Nanobody substitutions against the N-terminal domain of Onchocerca volvulus glutathione S-transferase 1

The surface covered by the binder lay on the N-terminal domain of glutathione S-transferase 1 from Onchocerca volvulus. It spanned a helical stretch rich in charged residues, several neighbouring strands and parts of the adjoining loops. The binder was a nanobody (VHH) of 122 residues, with three variable loops, CDR1 to CDR3, set on a framework.

Target sequence: EKYTLTYFNGRGRAEVIRLLFALANVSYEDNRITRDEWKYLKPRTPFGHVPMLNVSGNVLGESHAIELLLGGRFGLLG

Starting nanobody: QVQLVESGGGLVQAGGSLRLSCAASGRDASRYDMAWFRRAPGKEREFVAAIESEYGDTYYTDSVKGRFTISRDHAKNTVSLQMNSLRPEDTAVYYCAAHSGRWSVNPSGRSWGQGTRVTVSA

Computed backbone of the complex, before any changes:
């Protein structure tokens, strides 16, 4: 599967998500955006906020939901 | 699929101007949002400007507002970036990008040009 994480360049709400990918040694595209780019992108997103995770074309938009999905997939819940 | 070819890069003194062009070809090229990104030495690629396909709205990163203008020639399927009052910190490889539809958040879903180098000397 292809994973693309979209978030600002910083730890913030994406930190746990990035750590999950690293712990699982799963490849992903780390799409770090600027706040000026976000002004363009925001109305063109399904949820109007970041982080977002694209999983082979399906977009998830809530950080805790993303963490649970990845934790479950990677066997890291616990 | 859209193919993108950038041109117009070069060496220019601070305070000077340069015009970059991006020719877009391929199926439905006119329906794509178009954008310019740049990558300075040792830095990640950053957003510069975008022009929206439906209404032609333009967006700019704060550091280039009032100096750079993005424009589109629909007859030629080209997007241009007019860069005025250039500064040494504008030195970068400039990339043209295209993305169809409302979701432009996935970089691997965008078409990218090869880049054109702009060097601004002090």
């Amino acid at each position: 599967e292809k994973y693309t994480l979209t978030y600002f360049n910083g730890r913030g709400r994406a930190e746990v998500i990035r750590l999950l990918f690293a712990l699982a040694n799963v490849s992903y595209e780390d799409n770090r955006i600027t706040r000026d780019e976000w002004k363009y992108l925001k109305p063109r997103t399904p949820f109007g906020h970041v982080p977002m995770l694209n999983v082979s074309g399906n977009v998830l938009g809530e950080s805790h939901a993303i963490e649970l999905l990845l934790g479950g997939r990677f066997g890291l819940l616990g | 699929q859209v193919q993108l070819v950038e041109s117009g890069g070069g060496l220019v003194q601070a305070g000077g101007s340069l015009r970059l062009s991006c020719a877009a070809s391929g199926r439905d090229a006119s329906r794509y949002d178009m954008a310019w990104f740049r990558r300075a030495p040792g830095k990640e690629r950053e957003f510069v400007a975008a022009i929206e396909s439906e209404y032609g709205d333009t967006y700019y990163t704060d550091s280039v507002k009032g100096r750079f203008t993005i424009s589109r020639d629909h007859a030629k399927n080209t997007v241009s970036l007019q860069m005025n009052s250039l500064r040494p910190e504008d030195t970068a490889v400039y990339y043209c990008a295209a993305h169809s539809g409302r979701w432009s958040v996935n970089p691997s879903g965008r078409s990218w040009g090869q880049g054109t180098r702009v060097t601004v000397s002090a």

Residues were numbered sequentially along each chain, not by an antibody scheme. All structures and effects on binding were predicted by computation, and none was measured in a laboratory. Each design was made by substituting nanobody residues in the best sequence so far, called the baseline.

1. Tyr59 in CDR2 was changed to Val. The starting nanobody had no reliable placement on the target, so the tyrosine had no assignable partners. The variant's predicted affinity appeared as poor as that of the baseline. Exchanging the aromatic ring for a small branched side chain left the placement uncertain, and the substitution was not kept.

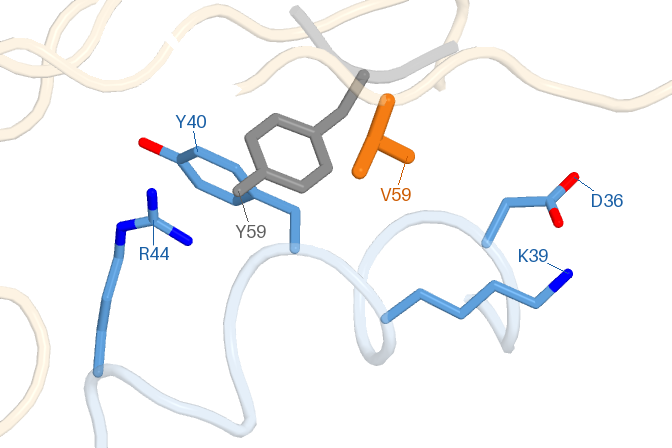
Tyr59 to Val, with the old side chain in gray, the new one in orange, and target Asp36, Lys39, Tyr40 and Arg44 in blue. In every panel, a dashed line is a polar contact in that particular model; some don't hold up in repeat predictions, and the text doesn't count them.

2. Glu52 to Asp in CDR2 was combined with Asn106 to Val and Pro107 to Arg in CDR3, all at positions without established contacts. Under these substitutions, the modelled affinity hardly moved. No dependable binding mode emerged, and the starting sequence remained the baseline.

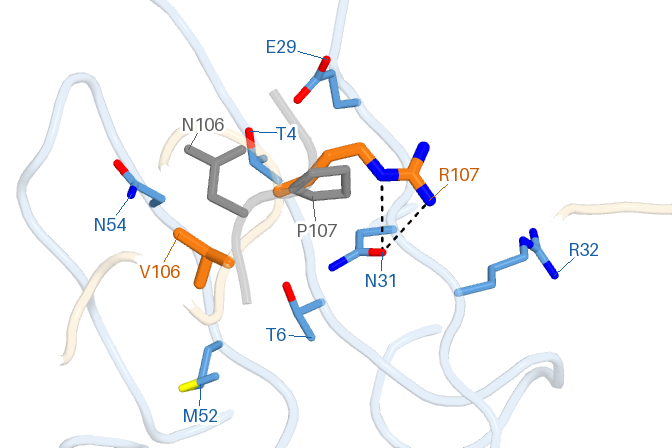
Pro107 to Arg and Asn106 to Val, shown with target Thr4, Glu29, Asn31, Met52 and Asn54.

3. Ala50 to Tyr in CDR2, with Asn106 to Tyr and Ser108 to His in CDR3, put rings in place of three smaller side chains whose partners were unknown. Applied to this binder, the set was predicted to be neutral, leaving binding equally poor. The added aromatic surface did not settle the nanobody on a site and was discarded.

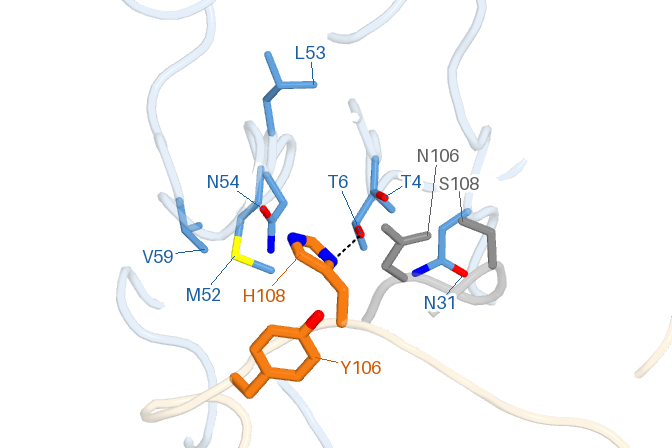
Ser108 to His and Asn106 to Tyr, with the old binder laid onto the new pose, beside target Thr4, Thr6, Asn31, Met52 and Asn54.

4. Val105 to Tyr and Asn106 to Tyr altered adjacent CDR3 residues, neither with defined contacts. The pair left the predicted hold on the target about as it was. Tyrosine can both pack and form hydrogen bonds, but the complex remained too uncertain to show either role, and the baseline stood.

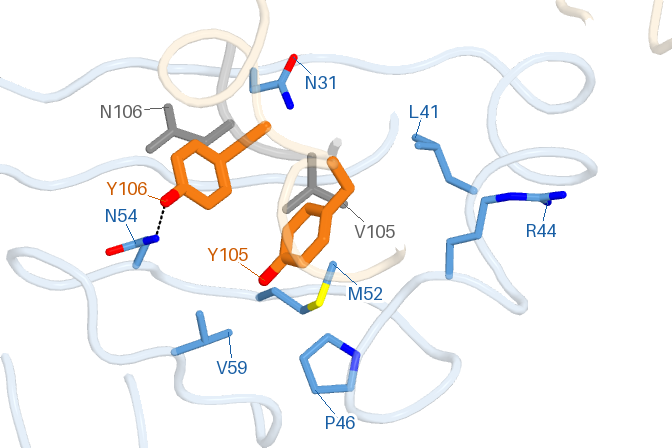
Val105 to Tyr and Asn106 to Tyr, shown with target Asn31, Leu41, Arg44, Met52 and Asn54.

5. Ala50 to Leu enlarged a CDR2 side chain, while Trp103 to Tyr reduced one in CDR3; neither original residue had known partners. The computed outcome was a complex as weak as before. Its geometry was still unresolved, and neither substitution was retained.

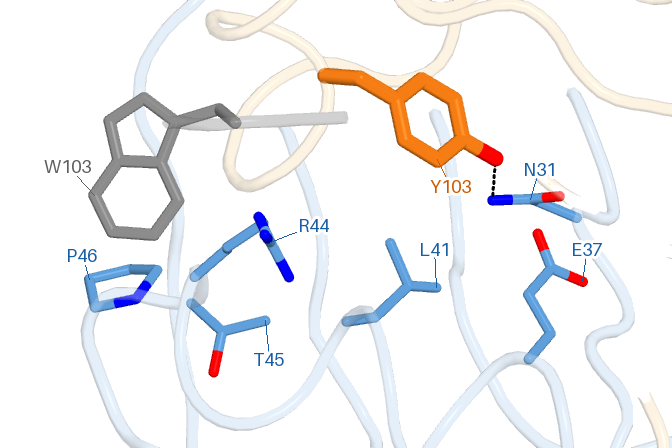
Trp103 to Tyr, shown with target Asn31, Glu37, Leu41, Arg44 and Thr45.

6. Trp103 to Leu, Ser104 to Tyr and Val105 to Tyr rewrote a CDR3 segment whose contacts were undetermined. These substitutions left the predicted affinity at the same low level. Redistributing aromatic bulk along the loop yielded no credible interface, and the starting sequence stayed in place.

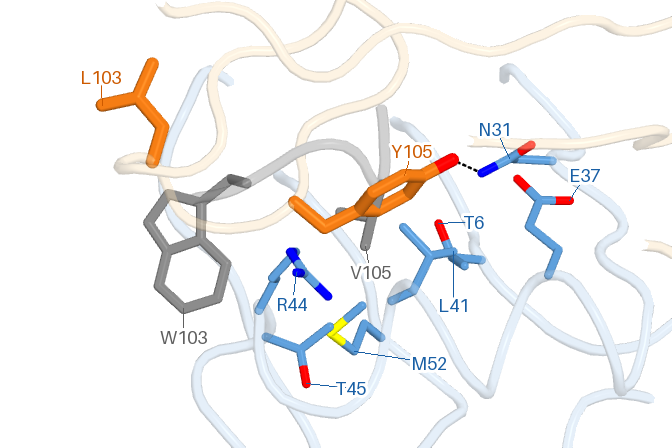
Val105 to Tyr and Trp103 to Leu, shown with target Thr6, Asn31, Leu41, Arg44 and Met52.

7. Ser104 to Ala removed a hydroxyl group from a CDR3 residue with no assignable contacts. The variant's predicted affinity was higher than that of the baseline. The nanobody now took a defined position, with Ala104 only grazing target Leu41 and Arg44. So light a contact hardly explained the gain; alanine may have favored a suitable loop shape or been easier to shield from water than serine. This design became the baseline.

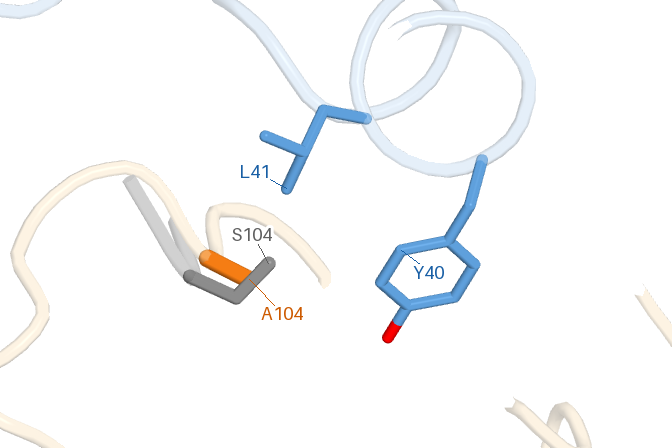
Ser104 to Ala, shown with target Tyr40 and Leu41.

8. Glu52 to Asp shortened a CDR2 residue that brushed target Arg44, and Arg110 to Tyr replaced a CDR3 residue that formed a salt bridge with target Glu37. Under this pair, the computed affinity stayed about level. The placement became uncertain again, so no new contacts could be read and the two effects could not be separated. Neither substitution was adopted from this design.

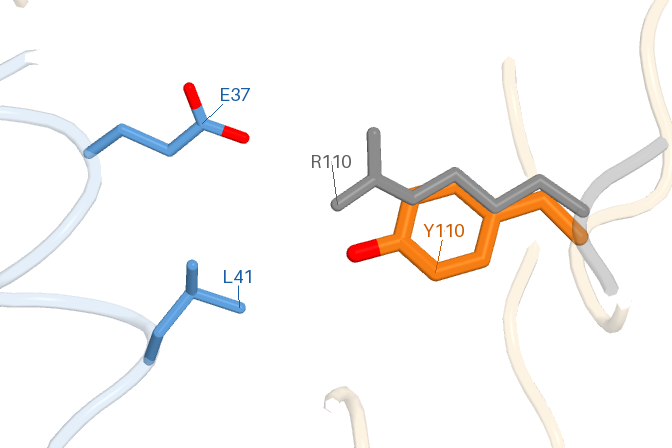
Arg110 to Tyr, shown with target Glu37 and Leu41.

9. Val105 in CDR3 was changed to Gly. The valine had rested against target Thr45 and Met52, with backbone hydrogen bonds to target Thr6 and Asn31. The substitution was predicted to be roughly neutral for binding. The variant could not be placed reliably, but the result suggested that the valine side chain contributed little overall. The baseline was unchanged.

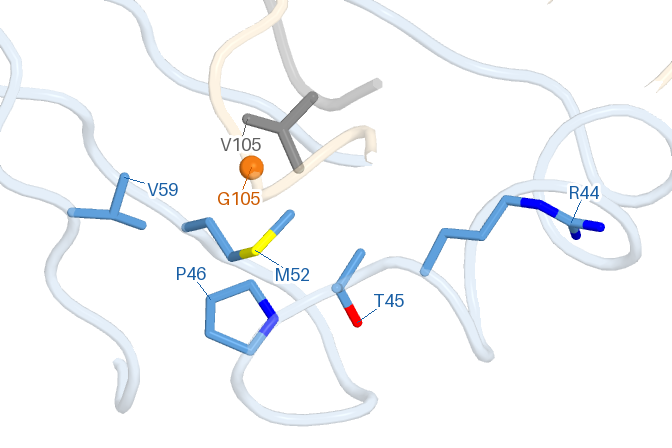
Val105 to Gly, shown with target Arg44, Thr45, Pro46, Met52 and Val59.

10. Ala104 to Ser, Asn106 to Thr and Pro107 to Arg were made together in CDR3. Ala104 had lightly touched target Leu41 and Arg44, Asn106 had lain against target Thr4 and Asn54, and Pro107 against target Glu29 and Asn31. The substitutions left the modelled hold slightly looser. No trustworthy contacts remained. Undoing the alanine substitution was a plausible cause, although losing the rigid proline could also have mattered. The design was set aside.

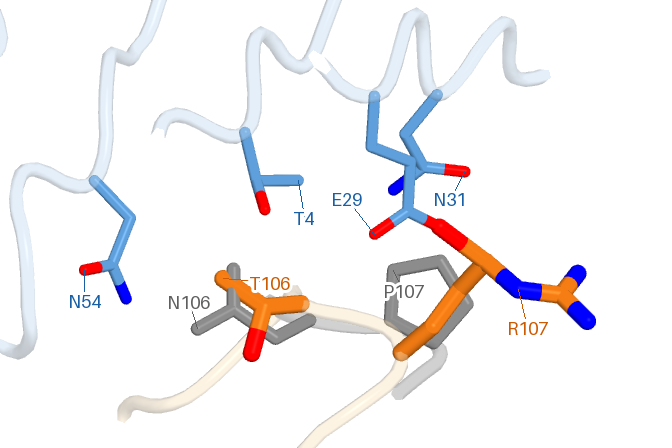
Asn106 to Thr and Pro107 to Arg, shown with target Thr4, Glu29, Asn31 and Asn54.

11. Tyr32 to Lys in CDR1 was paired with Arg110 to Tyr in CDR3. Tyr32 had made no consistent contact, whereas Arg110 had formed the salt bridge with target Glu37. The predicted outcome was a more stable complex. Tyr110 lay against the same glutamate and hydrogen-bonded to it, while Lys32 found no steady partner. The nanobody shifted, bringing its Trp103 against target Met52 and its Pro107 against target Asn54. Binder His99 lost a hydrogen bond to target Tyr40, and binder Val105 lost its contacts with target Asn31 and Met52. Tyrosine seemed a workable replacement for the charged partner of target Glu37, but it had brought no gain alongside Asp52 in design 8, so neither substitution could be credited alone. Both were carried forward.

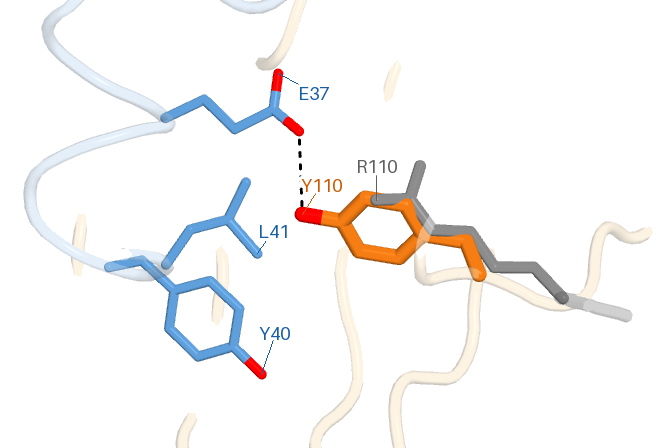
Arg110 to Tyr, shown with target Glu37, Tyr40 and Leu41.

12. Asp33 to Ile in CDR1 was combined with Ser108 to His in CDR3. Asp33 had formed a salt bridge with target Arg44 and had met target Tyr40 through both packing and a hydrogen bond; Ser108 had made a backbone hydrogen bond to target Asn31. The pair greatly weakened the predicted affinity, and the defined binding mode was lost. Isoleucine could supply neither the charge nor the side-chain hydrogen bond of aspartate, which offered one explanation, but the histidine might equally have been responsible. The baseline was retained.

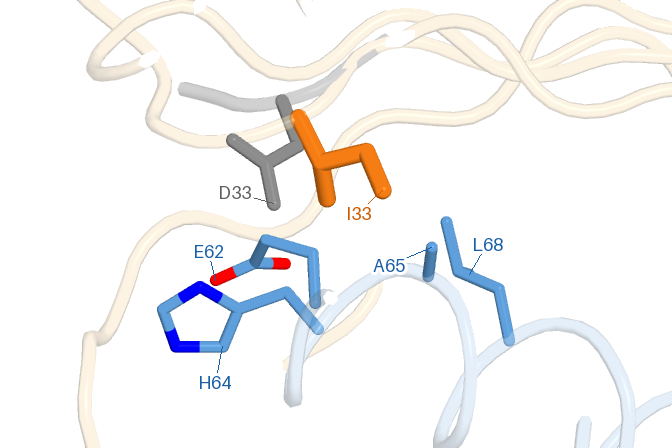
Asp33 to Ile, with the old binder laid onto the new pose, beside target Glu62, His64, Ala65 and Leu68.

13. Ser108, with its backbone hydrogen bond to target Asn31, was changed to Gln alone. The variant's computed affinity was far lower than that of the baseline, and the nanobody no longer had a clear position. A backbone bond did not by itself explain such sensitivity to the side chain. The loop may have had room only for a small residue here, which would also fit design 12; in design 3, His108 had no settled interface to disturb. Serine was kept.

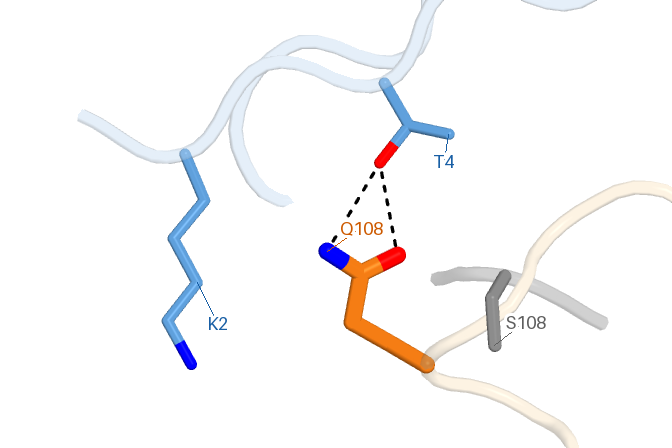
Ser108 to Gln, with the old binder laid onto the new pose, beside target Lys2 and Thr4.

14. His99 to Ile, Val105 to Gly and Asn106 to Ile were introduced in CDR3. His99 had rested against target Tyr40 and Leu41, while Val105 and Asn106 had no persistent contacts in this baseline. Under these substitutions, the predicted affinity moved sharply upward. Ile99 lay against target Tyr40, Gly105 made backbone hydrogen bonds to target Thr6 and Asn31, and Ile106 settled against target Thr4, Met52 and Asn54. As the nanobody shifted, its Trp103, Ala104 and Pro107 gained packing against target Gly57, Arg44 and Glu29, respectively, while its Phe37, Thr61 and Trp103 lost packing against target Glu37, Asp36 and Thr45. Glycine may have let the backbone approach the strands while Ile106 covered the nonpolar surface around the target methionine. However, glycine alone had been roughly neutral in an earlier baseline, and the gain could be assigned only to the set. All three entered the baseline.

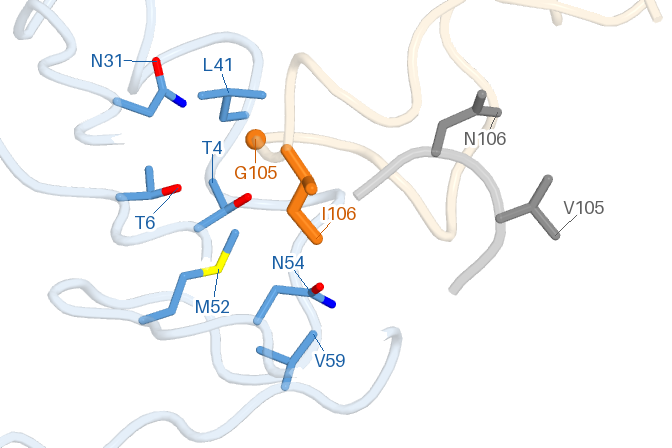
Asn106 to Ile and Val105 to Gly, with the old binder laid onto the new pose, beside target Thr4, Thr6, Asn31, Met52 and Asn54.

15. Glu52 to Gln in CDR2 accompanied Ile99 to Asp and Pro107 to Asn in CDR3. Glu52 had lain against target Arg44, Ile99 against target Tyr40, and Pro107 against target Glu29 and Asn31. The combination was predicted to be highly detrimental to binding. Gln52 only skimmed target Pro43 and Arg44, Asp99 hydrogen-bonded to target Tyr40, and Asn107 scarcely reached target Glu29. The nanobody moved and gained framework contacts, including a salt bridge from its Asp62 to target Lys39, but its Trp103, Ala104 and Gly105 lost their respective interactions with target Gly57, Arg44 and Thr6. The new polar bonds apparently failed to compensate for lost CDR3 packing or for removing a negative charge near the target arginine. No single cause was isolated, and the design was dropped.

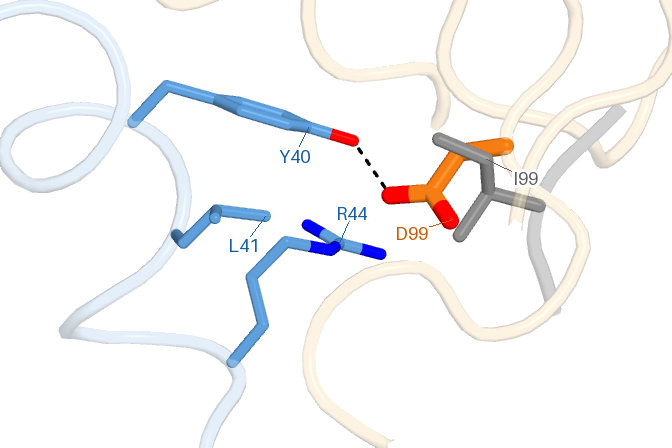
Ile99 to Asp, shown with target Tyr40, Leu41 and Arg44.

16. Trp103 to Thr replaced a large CDR3 side chain that had rested against target Gly57. The substitution left the predicted hold about as it was. Thr103 made no lasting contact, and binder Pro107 lost its packing against target Glu29. Meanwhile, binder Tyr59 gained packing and a hydrogen bond with target Arg44, and binder Thr61 gained packing against target Asp36. Either the tryptophan contributed little or these gains offset its removal. The baseline kept Trp103.

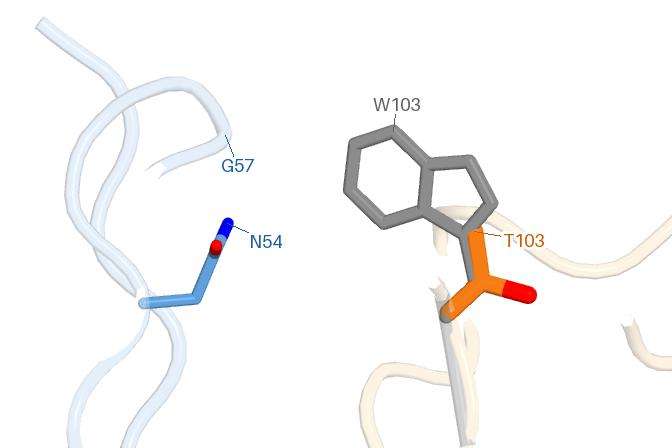
Trp103 to Thr, shown with target Asn54 and Gly57.

Design 14 was the best overall and was predicted to bind far better than the starting nanobody. It carried Tyr32 to Lys, His99 to Ile, Ser104 to Ala, Val105 to Gly, Asn106 to Ile and Arg110 to Tyr, and its interface was modelled with confidence.

Final nanobody: QVQLVESGGGLVQAGGSLRLSCAASGRDASRKDMAWFRRAPGKEREFVAAIESEYGDTYYTDSVKGRFTISRDHAKNTVSLQMNSLRPEDTAVYYCAAISGRWAGIPSGYSWGQGTRVTVSA

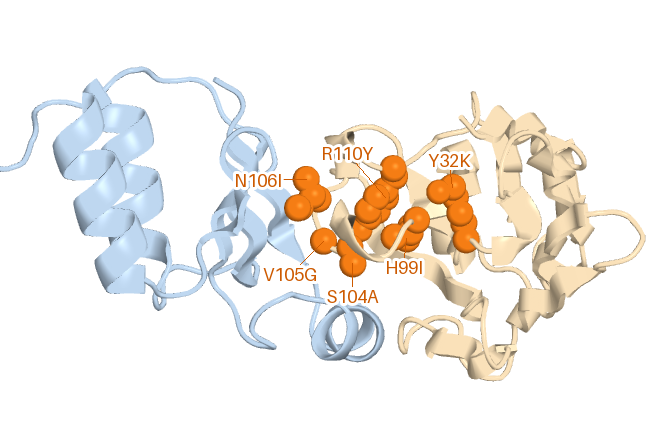
The whole final complex, with the target in pale blue, the binder in pale orange, and the side chains that differ from the start as orange spheres.

The predictions favored a binder that engaged both the strands and the helical stretch. On the strands, they favored a closely fitting CDR3: glycine at 105 with backbone bonds to target Thr6 and Asn31, a branched nonpolar residue at 106 against target Thr4, Met52 and Asn54, proline at 107 against target Glu29 and Asn31, and a small serine at 108 hydrogen-bonded to target Glu29.

On the helical side, the favored interface centred on target Tyr40 and Arg44. Binder Asp33 engaged both; binder Ala50, Tyr59 and Ile99 surrounded the tyrosine, and binder Glu52 and Ala104 lay against the arginine. Framework Phe47, Thr61 and Asp62 extended the contact to target Asp36. This pattern suggested keeping acidic side chains at binder positions 33 and 52, a nonpolar one at 99 and alanine at 104, with Lys32 and Tyr110 supported as a pair.

Only the preferences for Ala104 over serine and Ser108 over glutamine were isolated by single substitutions, while the bulk of Trp103 appeared dispensable. The predictions argued against enlarging binder position 108 and, less specifically, against removing the acids near target Arg44 or putting polar residues at binder positions 99 and 107. Adding aromatic side chains to a nanobody that lacked a settled position brought no predicted benefit.